# Fitting a minibinder to the strand edge of a universal stress protein

An exposed β-strand poses a twofold chemical problem. Its backbone offers hydrogen bonds to any partner strand that lines up with it, while the side chains around it demand a particular fit. Here that strand belonged to a nucleotide-binding universal stress protein of the UspA family, from Bacillaceae, and the partner was a 76-residue minibinder. All structures, and all gains, losses and ties in binding, were computed rather than measured.

Target sequence: MIVVPIDGSNHSLNALEYAVKAAESFREKILLVNVQQVKDRNFYIDSPKMKPSDKVLEKEGETALQKAVDFLESKVEYDTKIRIGVPSIEIANEARDQNASAIIMGSRGNGPVVSQILGSVSYGVLHLSSCPVTIVPGRE

Starting binder: SPGAELRRAVLREVLALALAHLDRSPDLREVIVAYSFVDPDASTPDVEVIRTIIVLARRRGGRIVIDIDEVTRERR

Computed backbone of the complex, before any changes:
């Protein structure tokens, strides 16, 4: 199983396009993972009723996954998962829970060195993951 | 040493995987592949030392240029 984090951005969808080719070559299933962040407690102290419920977050996650689901259709066997928490932690935990063989994810940065290409989520996943992580830099 | 041998094995596999990604996808101009392992030489029962091997593989003028980085962290 290949885990593909999706946040609705073009760089995550570009990484998914590559991941389909990898899944076909390796004869692997794709797990699309969206992570809904909840802002820290201090953000909601003055407006506690604005804190979204789990149902609202799951609906937002379904919306974020919609373009990826539409892209996959019947191209490969896949499942979806919505988690709530810190993206890098939740992505790494889901990959571990599923015994994933790889994580394939996108990154917005570019440059001559790794530190200029990686964002905070991808950098965190590299540190936390128990399986190989492939990053497809977001050029197009 | 066991830690040095593990590091070499991880580097070999990460490099091979990065090159395989580029070889299978001619339109892919660059890729990063990384893997983390617990260093048995540096770790203690109280503190795990985790090494991350990072390979950046890029197409440049009909060649493939490889950059290798390593990051270390501790987990208690």

In the starting model, I32 and A34 of the binder's first strand formed backbone hydrogen bonds with target I135 and V133. The binder's first helix and the following loop lay against target Y18 and F26, while its second and third strands reached target V114, L126 and H127. Each trial mutated the best design so far, called the incumbent.

## The first strand and its neighbors

Trial 1 combined L28V, in the loop after the helix, with Y35Q, in the first strand. With both in place, predicted binding was far weaker than for the starting design, which remained the incumbent. Binder L28 had rested on target Y18, and Y35 on target C131 and P132. The variant could not be placed reliably on the target, and this trial alone could not separate the two mutations.

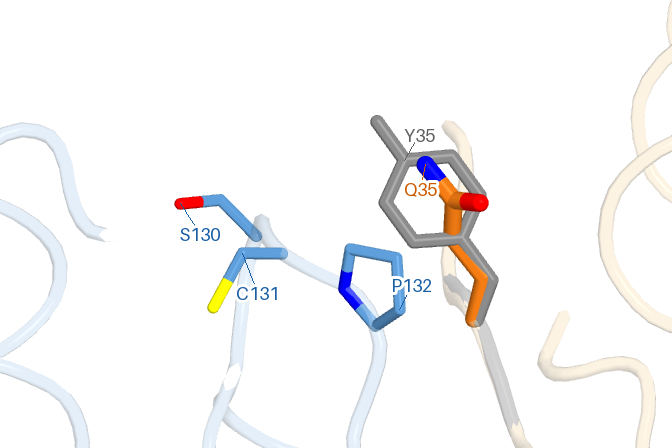
Y35Q beside target S130, C131 and P132, with the old side chain in gray, the new one in orange and target residues in blue. These views use one predicted model apiece and draw its polar contacts as dashes; only those that persist from model to model count as bonds in the text.

Trial 2 paired S36G in the first strand with I54L in the second. Predicted affinity diminished, and the pair was dropped. Binder S36 had hydrogen-bonded to the backbone of target L126, whereas glycine made no lasting contact. Binder I54 had packed against target V114 and L126, but leucine only grazed L126. Either loss could have mattered, as could the flexibility that glycine brings to a strand.

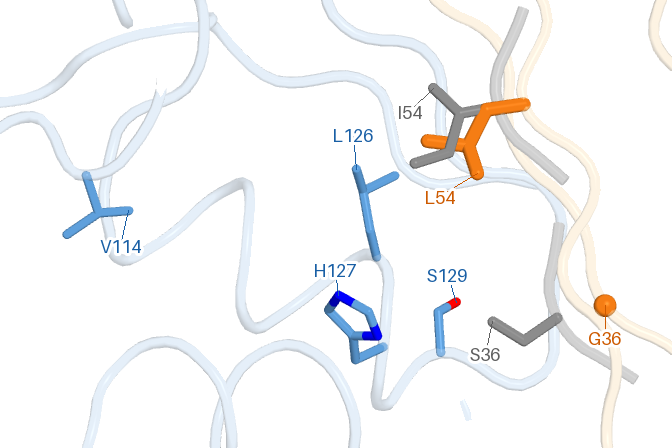
I54L and S36G near target V114, L126, H127 and S129.

Trial 3 tested Y35Q alone. This sequence was predicted to bind far more tightly and became the incumbent. Glutamine kept the contact with target P132 but not C131, and binder R24 gained one with target S25. These small shifts did not explain so large a gain. The result did, however, point to L28V as the likely liability in trial 1.

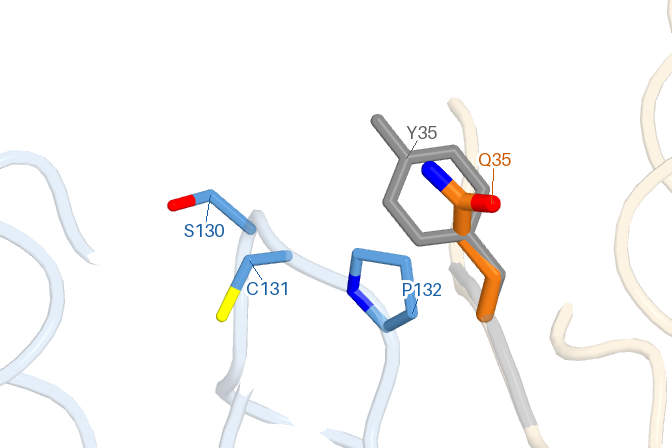
Y35Q alongside target S130, C131 and P132.

Trial 4 introduced I32T and V33Y in the first strand. With these in place, modelled binding was much weaker, and neither was kept. Binder I32 had packed among target V114, I117 and I135, with V33 against target T134. No dependable pose emerged for the variant. Threonine may have been too polar for that greasy cluster, or tyrosine too bulky beside the paired strands.

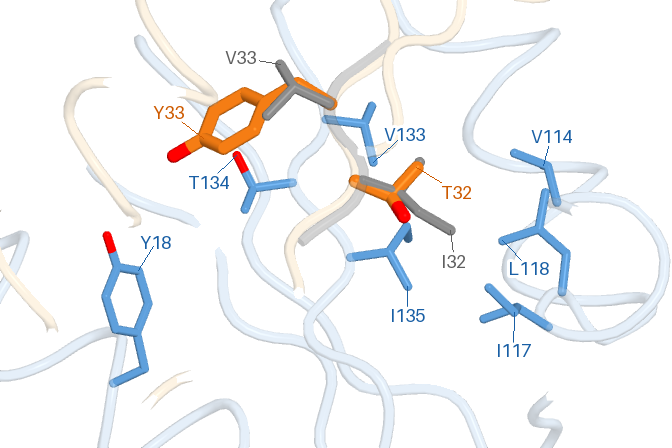
I32T and V33Y overlaid on the incumbent's pose, near target V114, I117, T134 and I135.

## The loop after the helix

Trial 5 made the loop mutation S25N. Predicted affinity fell, so serine stayed. Both side chains packed on target Y18, leaving the contacts with no clear explanation for the decline.

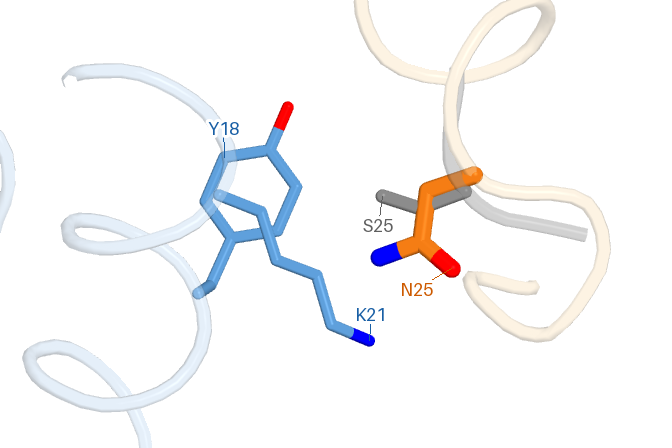
Binder S25N next to target Y18 and K21.

Trial 6 made R29K in the same loop. The variant was expected to bind about as tightly as the incumbent and was not adopted. Arginine had only brushed target R139, and lysine had no persistent partner. A swap that preserved charge at the margin of the interface apparently mattered little.

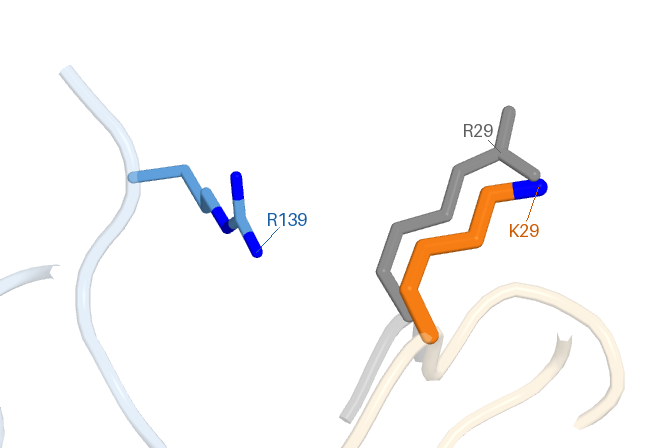
R29K near target R139.

Trial 7 tested L28Q. With glutamine there, computed binding was far weaker, and the incumbent stood. Leucine had packed on target Y18, and without it the model found no convincing pose. Together with the shorter valine of trial 1, this suggested that the position needed both the reach and the nonpolar surface of leucine.

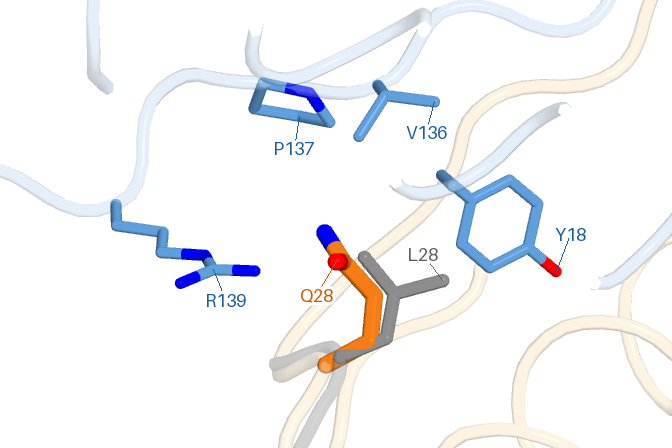
L28Q among target Y18, V136, P137 and R139.

## The middle of the strand pair

Trial 8 joined A34R in the first strand with R73H in the third. Predicted affinity dropped sharply, and both were discarded. Binder A34 had packed on target L126 while pairing with V133, and binder R73 had lain against target H127 and hydrogen-bonded to its backbone. The variant's placement was uncertain. A long, charged arginine plausibly fitted poorly in alanine's nonpolar niche, although R73H may have contributed.

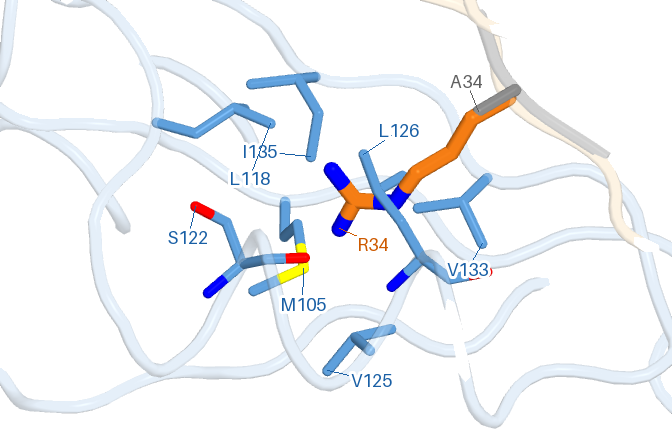
A34R overlaid on the incumbent's pose, among target L118, V125, L126, V133 and I135.

Trial 9 combined E13D in the helix with A34P. This sequence was predicted to bind far more loosely, again without a reliable pose, and was set aside. Binder E13 had made no regular contact with the target, so suspicion fell on position 34. Proline lacks a backbone NH and distorts strands, which would be expected to disturb pairing with target V133.

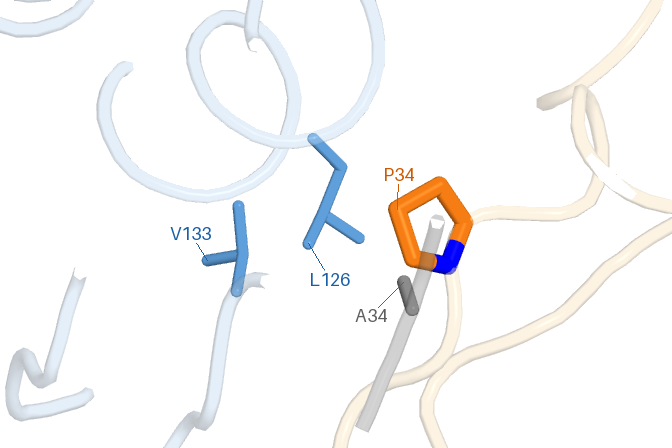
A34P overlaid on the incumbent's pose, beside target L126 and V133.

## The helix face and the ends of the first strand

Trial 10 brought together A20R in the helix and E30Q at the start of the first strand. With both in place, predicted binding was stronger, and the variant became the incumbent. Alanine had made no steady contact, but arginine reached target F26. Glutamine kept glutamate's packing on target P137 and added a hydrogen bond to target N110, perhaps because an amide can donate as well as accept.

Elsewhere, binder I32 gained target L118 and binder L56 gained target V113. Binder R24 lost its packing on target S25 and F26, and binder R58 its hydrogen bond to the backbone of target P112. The credit could not be divided between the mutations.

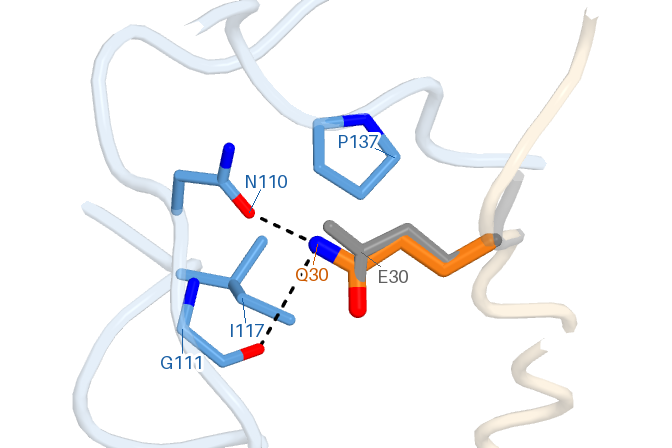
E30Q with target N110, G111, I117 and P137.

Trial 11 paired R24I in the helix with S36P at the end of the first strand. Modelled affinity improved, and both were carried forward. Binder R24 had hydrogen-bonded to target S25, whereas isoleucine nestled against target Y18, K21, A22, S25 and F26, a largely nonpolar patch suited to a branched hydrocarbon. Binder R20 took over the bond to target S25.

Proline gave up serine's bond to the target L126 backbone but packed on target H127 and S129, and binder T52 also met H127. Neither mutation was tested alone, but that serine hydrogen bond was evidently dispensable here.

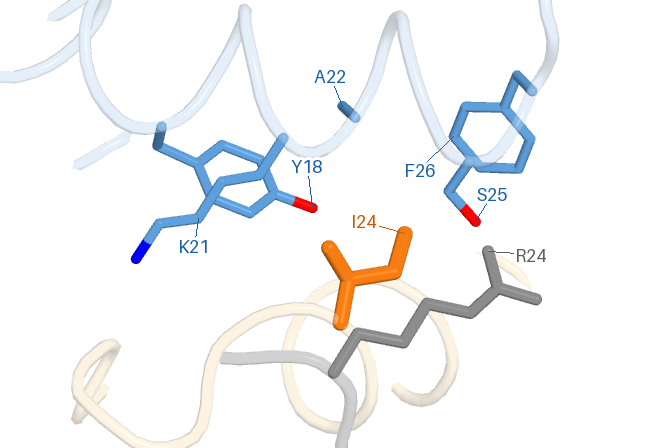
R24I against target Y18, K21, A22, S25 and F26.

Trial 12 made H21F in the helix. The sequence was predicted to bind with essentially unchanged tightness, so histidine stayed. Histidine had hydrogen-bonded to target Y18 and T134. Phenylalanine still packed on both and reached target A22, I104 and V136, but lost F26. Binder D27 gained target Y18, while binder I24 lost Y18 and F26. New nonpolar packing seemed to offset what was surrendered.

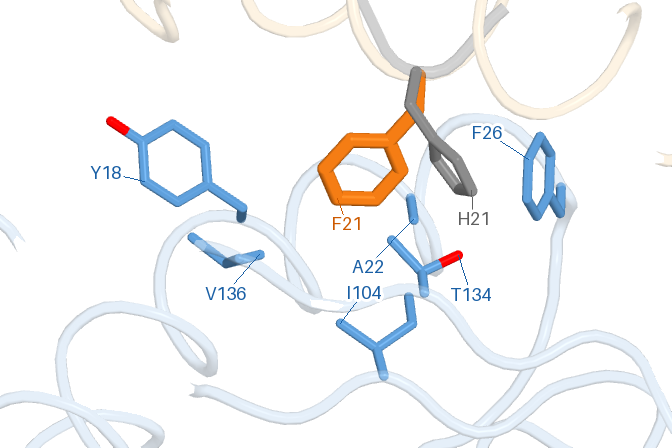
H21F surrounded by target Y18, A22, F26, I104, T134 and V136.

## Across the binder's sheet

Trial 13 combined Q35F in the first strand with R73I in the third. With these in place, computed binding was about the same, and the incumbent was kept. Glutamine by then touched target C131 and P132, and phenylalanine added S130. Isoleucine still packed on target H127 but could not make arginine's hydrogen bond. Binder P36 and T52 gained target L126, and binder S25 bonded to target K21. Opposing effects may have cancelled.

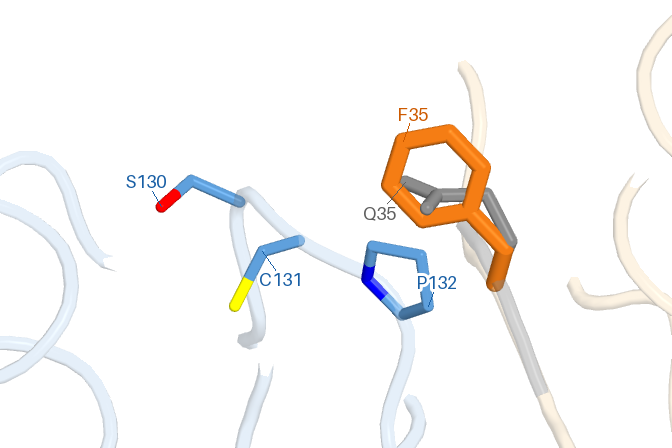
Q35F by target S130, C131 and P132.

Trial 14 made V31N and V33A in the first strand. Predicted affinity diminished greatly, and the pair was rejected. Binder V31 had only skimmed target T134, I135 and P137, while V33 had packed on T134. The variant yielded no trustworthy pose. Valine favors β-strands more than either replacement, so the pairing strand itself may have been destabilized.

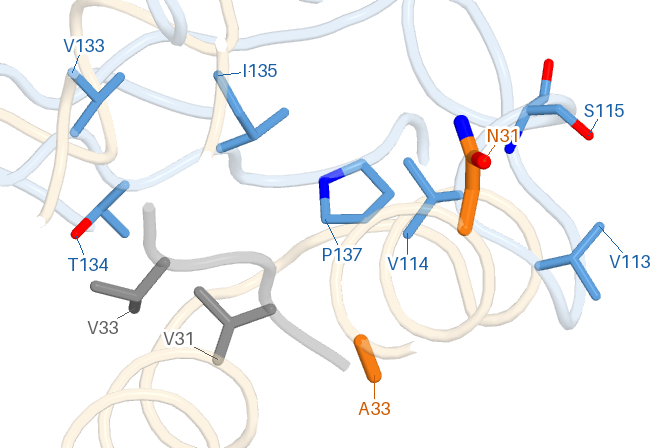
V31N and V33A overlaid on the incumbent's pose, near target V133, T134, I135 and P137.

Trial 15 tested I54F in the second strand. This sequence was expected to bind much more loosely and was not kept. Isoleucine had packed on target V114, whereas the phenylalanine variant had no well-defined pose. Since leucine had also appeared in a losing variant, isoleucine's compact, β-branched shape probably mattered more than hydrophobicity alone.

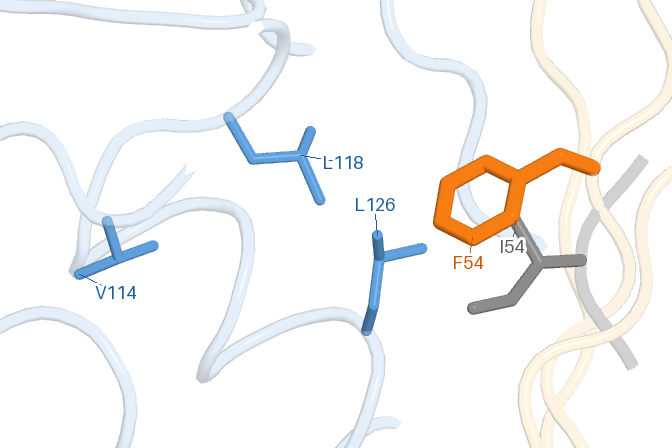
I54F near target V114, L118 and L126.

Trial 16 made Q35I in the first strand. With isoleucine there, predicted binding was about level with the incumbent, which was retained. Isoleucine touched target P132 but not C131. Binder P36 gained target S130 and C131, and binder H21 a backbone hydrogen bond to target Y18. Meanwhile binder L17, Q30 and V33 lost contact with target P132, G111 and T134, respectively. Glutamine's polarity thus seemed unnecessary.

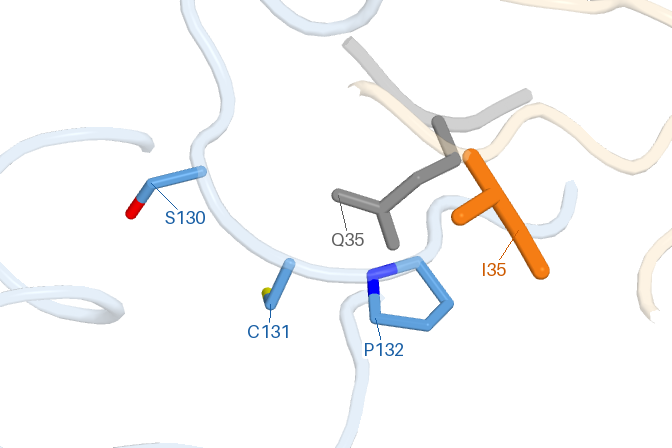
Q35I beside target S130, C131 and P132.

## What this target wants from a binder

The best design came from trial 11 and carried A20R, R24I, E30Q, Y35Q and S36P. It was predicted to bind far more strongly than the start, with a confidently modelled interface.

Final binder: SPGAELRRAVLREVLALALRHLDISPDLRQVIVAQPFVDPDASTPDVEVIRTIIVLARRRGGRIVIDIDEVTRERR

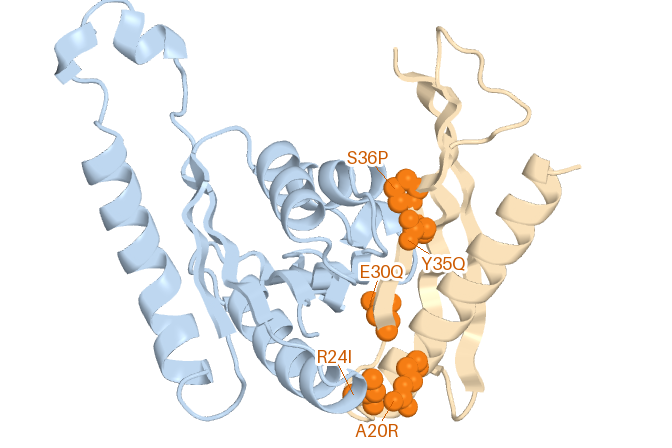
The whole final complex, with the target in pale blue, the binder in pale orange and side chains that differ from the start as orange spheres.

The predictions favored an intact binder strand paired with target V133 and I135, with nonpolar I32, small A34 and valines at 31 and 33. Beside it, they favored binder L28 and S25 against target Y18, and binder I54 against target V114. Binder position 21 accepted either a hydrogen-bonding histidine or a nonpolar phenylalanine.

Gains came with two pairs of binder residues: R20 and Q30, reaching target F26 and N110, and I24 and P36, packing on the target's Y18–F26 patch and H127. At binder position 35, glutamine was much preferred to tyrosine, while isoleucine, or phenylalanine alongside R73I, did about as well as glutamine.

The clearest binder mutations to avoid were L28Q, I54F and, less severely, S25N. Evidence from paired mutations also argued against valine at 28, arginine or proline at 34, and changes to the branched nonpolar residues at 31 to 33. Proline was accommodated at the end of the pairing strand, but the predictions favored keeping it out of the middle.